Side-chain changes in a nanobody against phosphoserine phosphatase

The target was a phosphoserine phosphatase from Negativicutes: MGEISLQESIYAFDLDGTITRKETLPVLATALGVDAEIALLTRLTMEGKLDFQQSFKLRYCVLRNLPIGKIHDIMEEIPLDSAIEEFIKENRDACAIVTGNLDSWIEPIVRKLGCRCFSSCEIHRPEAFVPDICFVDKGEAIRELRIDAKRVVAVGEGANDIPMLAEADIAIGYGGIHKPADEVISLADYVAQDGEELCRMLNHL

The starting binder was a 115-residue nanobody (VHH): QVQLQESGGGLVQAGGSLRLSCAVSGITISSYNMYWYRQAPGKQRELVAIIFTSGYTTYADSAKGRFTISRDNTKNTVYLQMDNLKPEDTAVYYCNAQRASKNYWGQGTQVTVSS

Co-folded model of the target and the binder:
Amino acid sequence: MGEISLQESIYAFDLDGTITRKETLPVLATALGVDAEIALLTRLTMEGKLDFQQSFKLRYCVLRNLPIGKIHDIMEEIPLDSAIEEFIKENRDACAIVTGNLDSWIEPIVRKLGCRCFSSCEIHRPEAFVPDICFVDKGEAIRELRIDAKRVVAVGEGANDIPMLAEADIAIGYGGIHKPADEVISLADYVAQDGEELCRMLNHL
Amino acid sequence: QVQLQESGGGLVQAGGSLRLSCAVSGITISSYNMYWYRQAPGKQRELVAIIFTSGYTTYADSAKGRFTISRDNTKNTVYLQMDNLKPEDTAVYYCNAQRASKNYWGQGTQVTVSS
């Protein structure tokens, strides 16, 4: 292996609502004219009436009707937090994205940032009409990152980020679109109000 | 357990071609997104090409039109066909397999393109 050495810190970020300034799936849904339907599935999930993985599979089945090239064009235009984007680009080897979103869909964002990414992925089987989804285990992703670092700092906002925040050496609650969930605030070592404050914290840690 | 072994690198004159291979054991490549990265001395590692489990391929701008990623699931092997090579393609090329939280790297193979 090349010049890879043990990092002092690795910084792990959720994607949607942490790095991005918009939720990616609602933006895709607008392009198909199914915003209301996708919002309904999202709301039912937030209300505990659908489990996250089943809700994601339903939304995937709808949104996959967009050609992949169109999905990529839309993803390319999604605004990122400029402070976080700059931090990641300046520290690519020390940063990682950890997201439940789909690897093939978010590829343009990951390429723009240039750091490694742990994400959910499609599983194609010859006998199936629709691919299945292998969902990321965010806790396992943090354990994997610790192999390369003395400590891992994790940044997230939602209840689904608890596994990575719990595994990290330092947990930071931050939501650029929504405030962090109460569970996240209770677990977090720090809470940031905006991307500039977040990056100042990361630089001092 | 999991091993990714690159081969096919070497010295080639500008305008030439090389085919890199990545032989994989311990996992089934059809269930993984497969990547080629490269790293030139003194530079950060950069993505070259991806083949997703769906078969969809994508390329860095520097590779488009010249490089082709492919896989042979029966041989559990990933390839990078590199045509019209330029001196700036000189680097160590790495094979990488990713699925959700799993991330495996090869040892790399040196490609040197001379003027």

Numbering runs sequentially along each chain and follows no antibody scheme. At the start, the binder's CDR1 and CDR2 met a helical patch bearing target Asp103, Glu107 and Arg111, while CDR3 lay along the target strand around Ser119 and reached target Glu140. All structures and binding outcomes here were computed, and none was measured. The parent sequence means the best design at each point.

Mutant 1. Y59F, in CDR2, was predicted to be neutral. Either ring only grazed target Arg111, so the hydroxyl seemed dispensable. Binder Lys102 gained a salt bridge to target Glu140, but the parent sequence stayed.

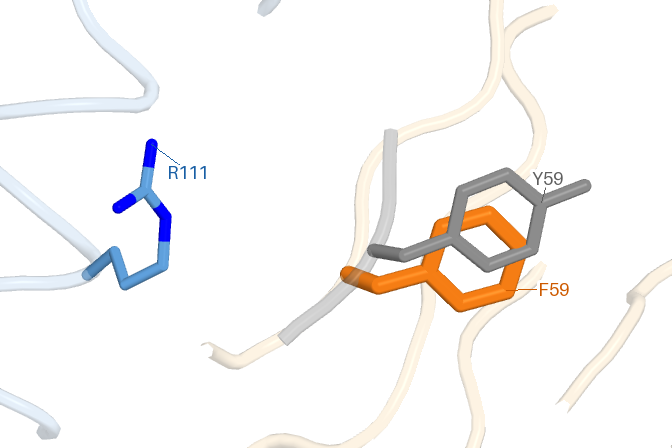
Y59F beside target Arg111, with the old side chain gray, the new one orange and target residues blue. The close-ups each come from a single predicted structure, whose polar contacts are dashed; the discussion ignores those that don't recur across predictions.

Mutant 2. S54R in CDR2 with N103Y in CDR3 ranked worse. Binder Ser54 had rested against target His124, and binder Asn103 had brushed target Arg116, Phe118 and Glu144. The mutant could not be placed reliably, leaving no contacts to show which larger side chain was responsible.

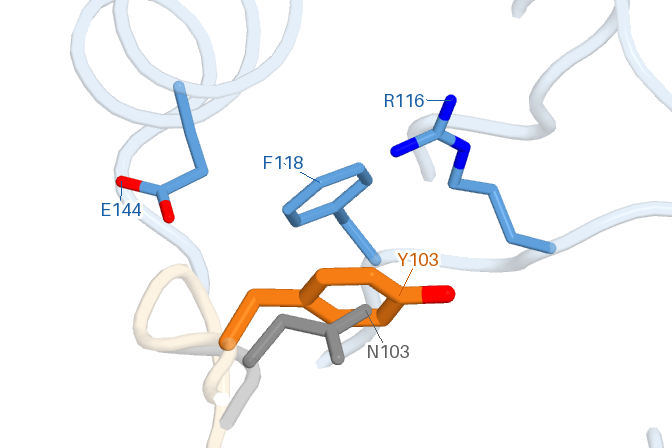
N103Y with target Arg116, Phe118 and Glu144.

Mutant 3. Y59H with the CDR3 change R99S left predicted affinity about the same and was not kept. His59 made no stable contact. Binder Arg99 had packed against target Cys121 and Cys134, whereas serine only skimmed target Ser119 and Cys121. The pose shifted and binder Gln98 met target Arg116, perhaps compensating.

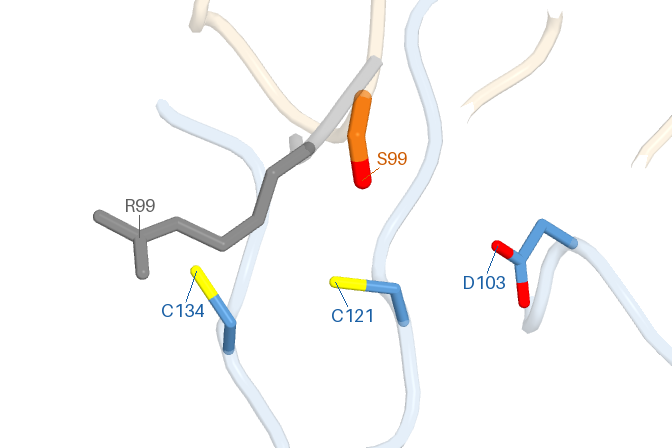
R99S with target Asp103, Cys121 and Cys134.

Mutant 4. S54Y was a poorer predicted binder. A large ring replaced the small serine beside target His124, and no dependable pose emerged. Together with mutant 2, this suggested little room at position 54 in the starting pose.

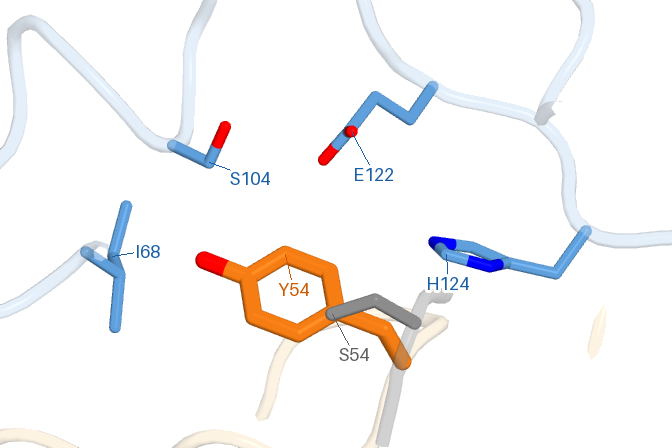
S54Y among target Ile68, Ser104, Glu122 and His124.

Mutant 5. With T53K, in CDR2, predicted affinity increased greatly. Threonine had hydrogen-bonded to the backbone of target Glu122, while lysine formed a salt bridge with target Asp103. Its reach and positive charge probably suited that carboxylate. Binder Tyr37 and Gln39 also gained hydrogen bonds to target Arg116 and Ser5, respectively. This became the parent sequence.

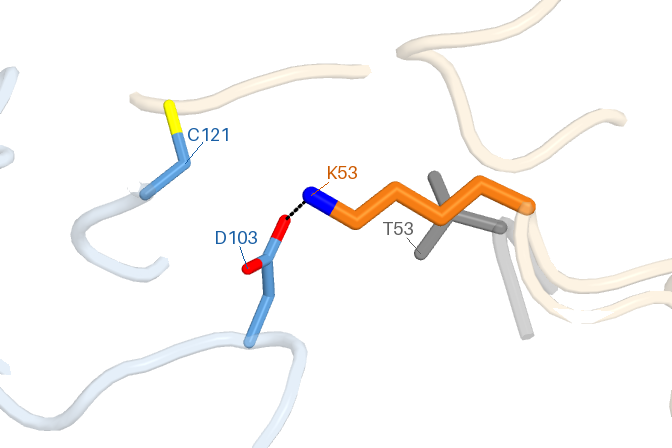
T53K with target Asp103 and Cys121, the old binder laid onto the new pose.

Mutant 6. K53S was computed to be strongly unfavorable. Short, uncharged serine lost the bridge to target Asp103 and found no lasting partner, supporting the case for lysine. Framework packing against target Ser5 and Asp93 also disappeared.

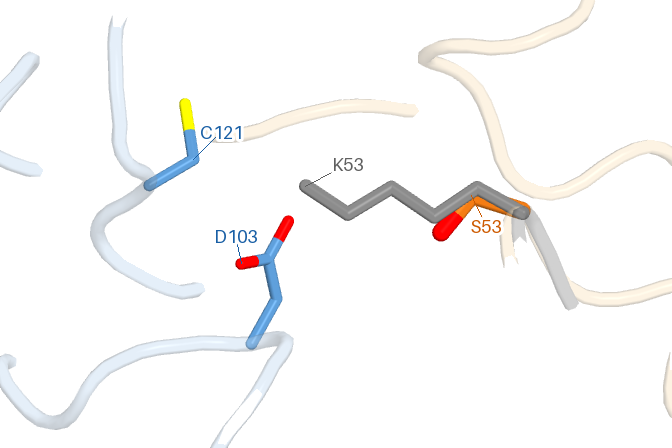
K53S with target Asp103 and Cys121.

Mutant 7. F52M, in CDR2, ranked far worse. Both side chains lay against target Glu107, Val110 and Arg111, but a flat, rigid ring may have covered that helix better than flexible methionine. The framework also lost contacts with target Arg116 and Glu8, and binder Glu46 came near the similarly charged target Asp93.

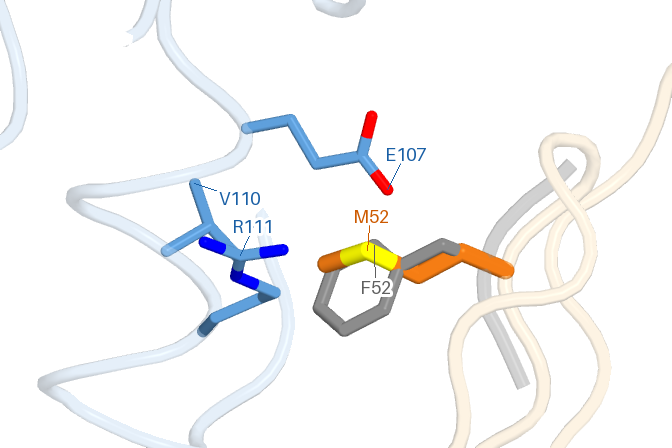
F52M against target Glu107, Val110 and Arg111.

Mutant 8. A100G, in CDR3, was predicted to be beneficial and was carried forward. In the parent sequence, alanine had only loosely touched the surface around target Ser119. Glycine made a backbone-to-backbone hydrogen bond with that serine, plausibly because losing the methyl let the loop settle closer. Binder Arg99 and Asn103 gained hydrogen bonds to target Glu122 and Glu144, respectively, while binder Tyr37 traded target Arg116 for Asp93.

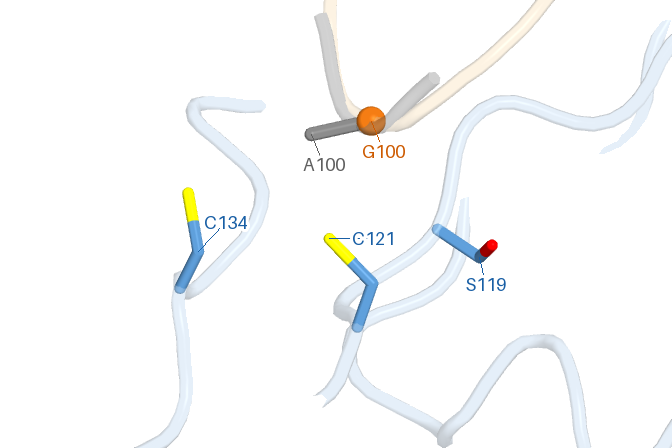
A100G with target Ser119, Cys121 and Cys134.

Mutant 9. K102I, in CDR3, decreased predicted affinity. Lysine had formed salt bridges with target Glu140 and Glu144. Isoleucine, with no charge to offer this acidic helix, held no consistent contact. The pose shifted, rearranging framework contacts along the target's N-terminus.

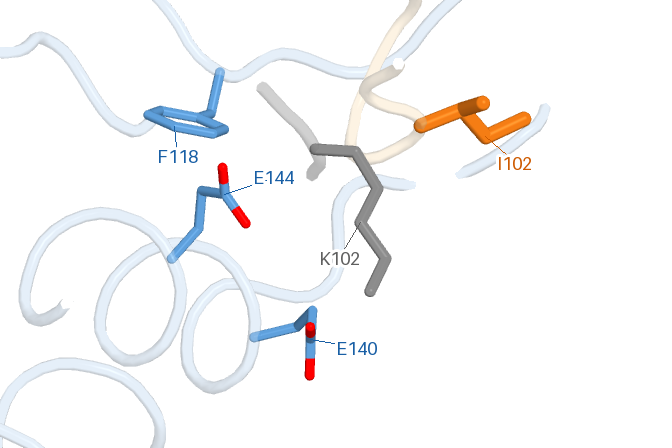
K102I with target Phe118, Glu140 and Glu144.

Mutant 10. T58D in CDR2 with Q98N in CDR3 gave a better predicted binder, which became the parent sequence. Binder Thr58 had scarcely reached target Arg111, whereas aspartate formed a salt bridge with target Arg92. The shorter amide at 98 kept its hydrogen bond to the backbone of target Cys117, and its packing moved from target Cys117 and Phe118 to Arg116. Either change, or both, could account for the gain.

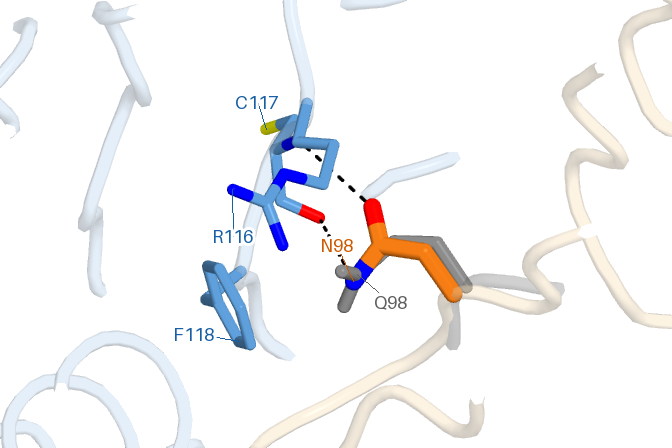
Q98N with target Arg116, Cys117 and Phe118.

Mutant 11. G100A with N103S was predicted to be highly deleterious. Alanine retained the backbone bond to target Ser119. Binder Asn103 had hydrogen-bonded to target Arg116 and Glu144 and leaned on target Phe118, but serine merely grazed the first two. Framework contacts were lost too, and this pair alone could not apportion the damage.

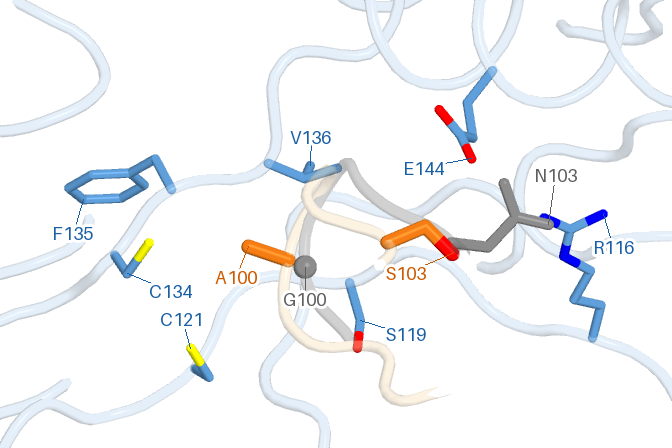
N103S and G100A with target residues including Arg116, Ser119, Cys121 and Glu144.

Mutant 12. K53T with Y56R, both in CDR2, ranked far worse. The changes removed the lysine paired with target Asp103 and the ring lying against target Arg111. Losing the salt bridge was a plausible cause, but there was no reliable pose to inspect.

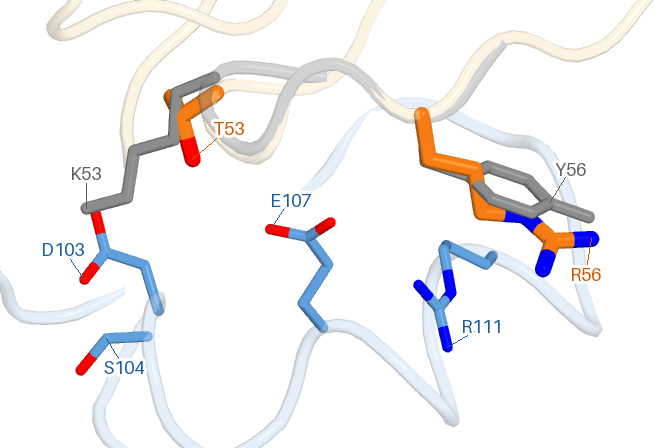
Y56R and K53T laid onto the earlier design's pose, with target Asp103, Ser104, Glu107 and Arg111.

Mutant 13. Combining N33I in CDR1 with N103S sharply decreased predicted affinity. Neither residue at 33 steadily engaged the target. Binder Ser103 kept contact with target Arg116 and Phe118 but lost the hydrogen bonds to target Glu144, and binder Lys102 stopped packing against that helix. A looser hold there may have mattered, though an indirect effect of N33I remained possible.

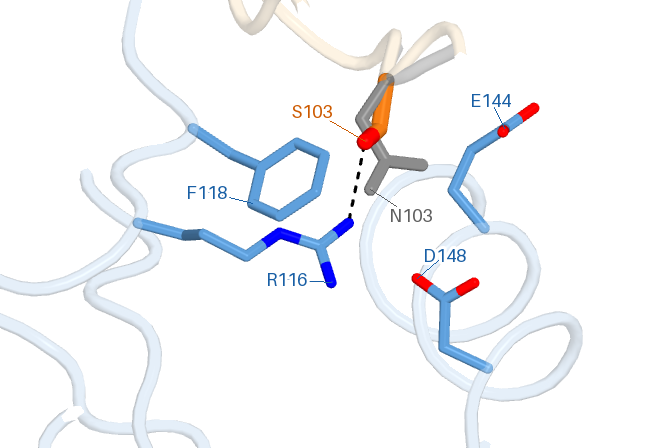
N103S with target Arg116, Phe118, Glu144 and Asp148.

Mutant 14. Y56R alone ranked about level with the parent sequence and was not kept. Arginine packed against target Arg111 as tyrosine had, perhaps offsetting the repulsion between like charges. This tolerance pointed to K53T as the main liability in mutant 12.

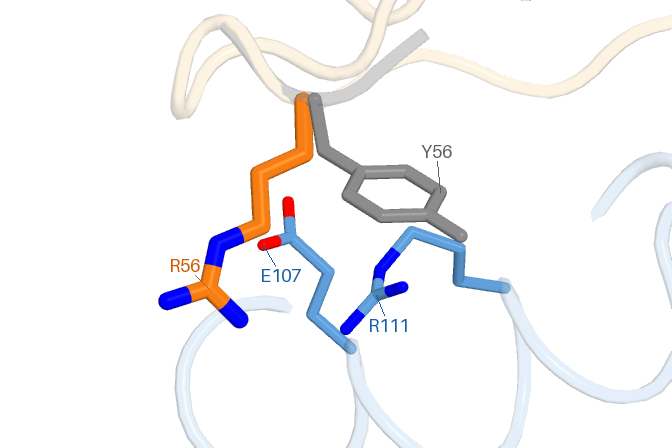
Y56R with target Glu107 and Arg111.

Mutant 15. I50W in CDR2 with N103H was a much poorer predicted binder. Tryptophan, like isoleucine, sat against target Gly114. Histidine still engaged target Arg116 and Phe118, but hydrogen-bonded to the backbone of target Glu144 instead of its carboxylate. The bridge from binder Asp58 to target Arg92 vanished. Either bulkier residue might have disturbed the fit.

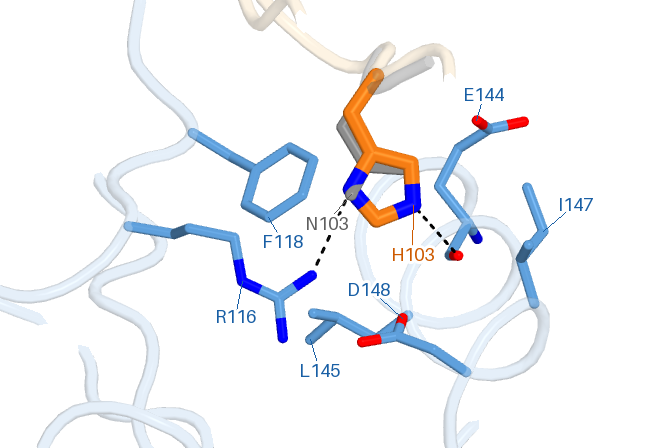
N103H with target residues including Arg116, Phe118 and Glu144.

Mutant 16. G100A alone was computed to be strongly unfavorable. The backbone bond to target Ser119 gave way to glancing contacts, and binder Lys102 lost its salt bridge to target Glu144. A methyl group apparently sufficed to unsettle CDR3, so mutant 11 need not have reflected N103S.

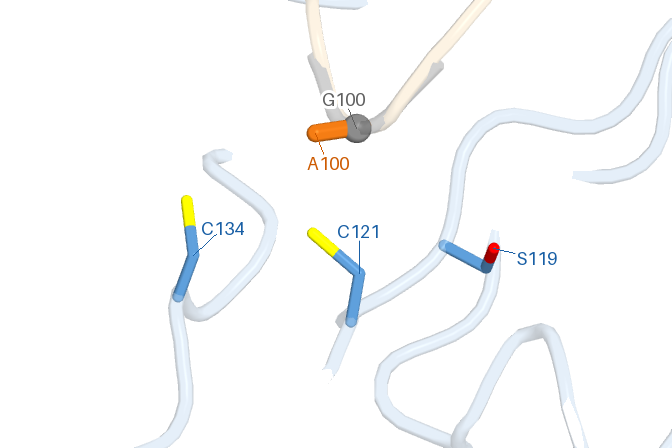
G100A with target Ser119, Cys121 and Cys134.

Mutant 17. With I50V and G100F, predicted affinity decreased steeply. The shorter valine lost contact with target Gly114. Phenylalanine kept the bond to target Ser119 and added packing against target Cys134, Phe135 and Val136, yet binder Arg99 and Lys102 both lost contacts. The ring may have displaced its neighbors, though its effect was not separated from that of I50V.

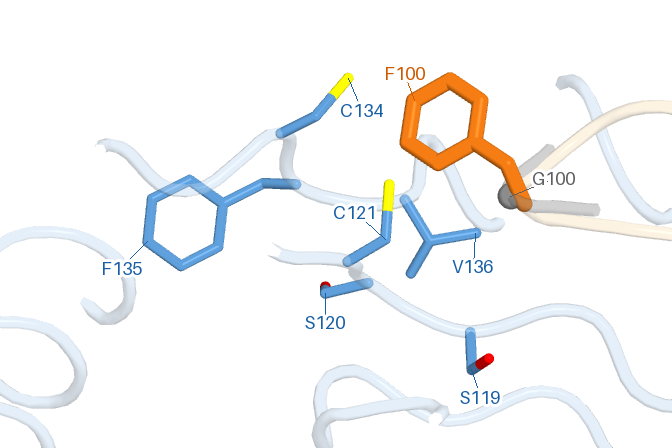
G100F with target residues including Ser119, Cys134, Phe135 and Val136.

Mutant 18. Y35F in CDR1 with G100P was predicted to be severely deleterious. The ring at 35 stayed against target Arg116 and also met target Cys115. Proline preserved the bond to target Ser119 and pressed against target Cys121, while binder Arg99 lost its hold on target Cys121 and Glu122. Proline's bulk or rigidity was a likely cause, but Y35F could have contributed.

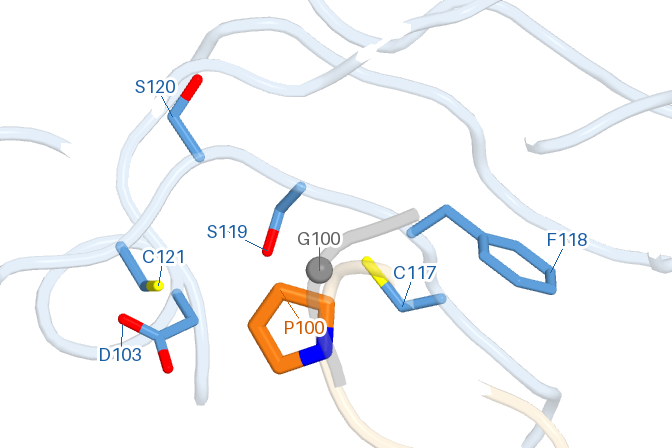
G100P with target residues including Phe118, Ser119 and Cys121.

The best design was mutant 10, carrying T53K, T58D, Q98N and A100G. It ranked far better than the start, and its interface was predicted with confidence.

Its sequence was: QVQLQESGGGLVQAGGSLRLSCAVSGITISSYNMYWYRQAPGKQRELVAIIFKSGYTDYADSAKGRFTISRDNTKNTVYLQMDNLKPEDTAVYYCNANRGSKNYWGQGTQVTVSS

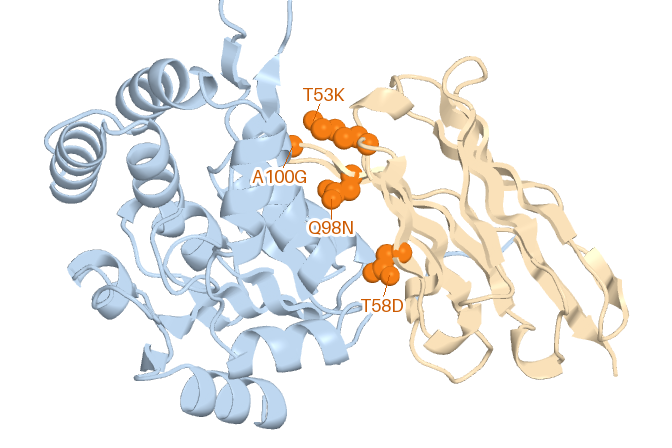
The whole final complex, with the target pale blue, the binder pale orange and side chains that differ from the start as orange spheres.

Against this target, the predictions favored matched charges around a closely seated CDR3. The best-supported binder residues were Lys53, a long cation for target Asp103; Phe52, an aromatic ring for the helix around target Val110; Gly100, with no side chain, beside target Ser119; and Lys102, a cation for target Glu140 and Glu144.

Binder Asp58 and Asn98 were favored as a pair, offering an acid to target Arg92 and a short amide to the backbone of target Cys117. Binder Asn103 linked target Arg116 and Glu144 and looked worth keeping, although it was never changed alone. Framework Gln39, Arg45, Tyr94 and Trp105 covered the target's N-terminus in the model but went untested. Binder positions 56 and 59 tolerated the changes tried, without predicted gain.

The predictions argued against removing either interface lysine, replacing the ring at 52 with methionine, or enlarging residue 54, at least in the starting pose. They also disfavored every mutant that put a side chain back at 100, even when it kept the backbone bond and added packing.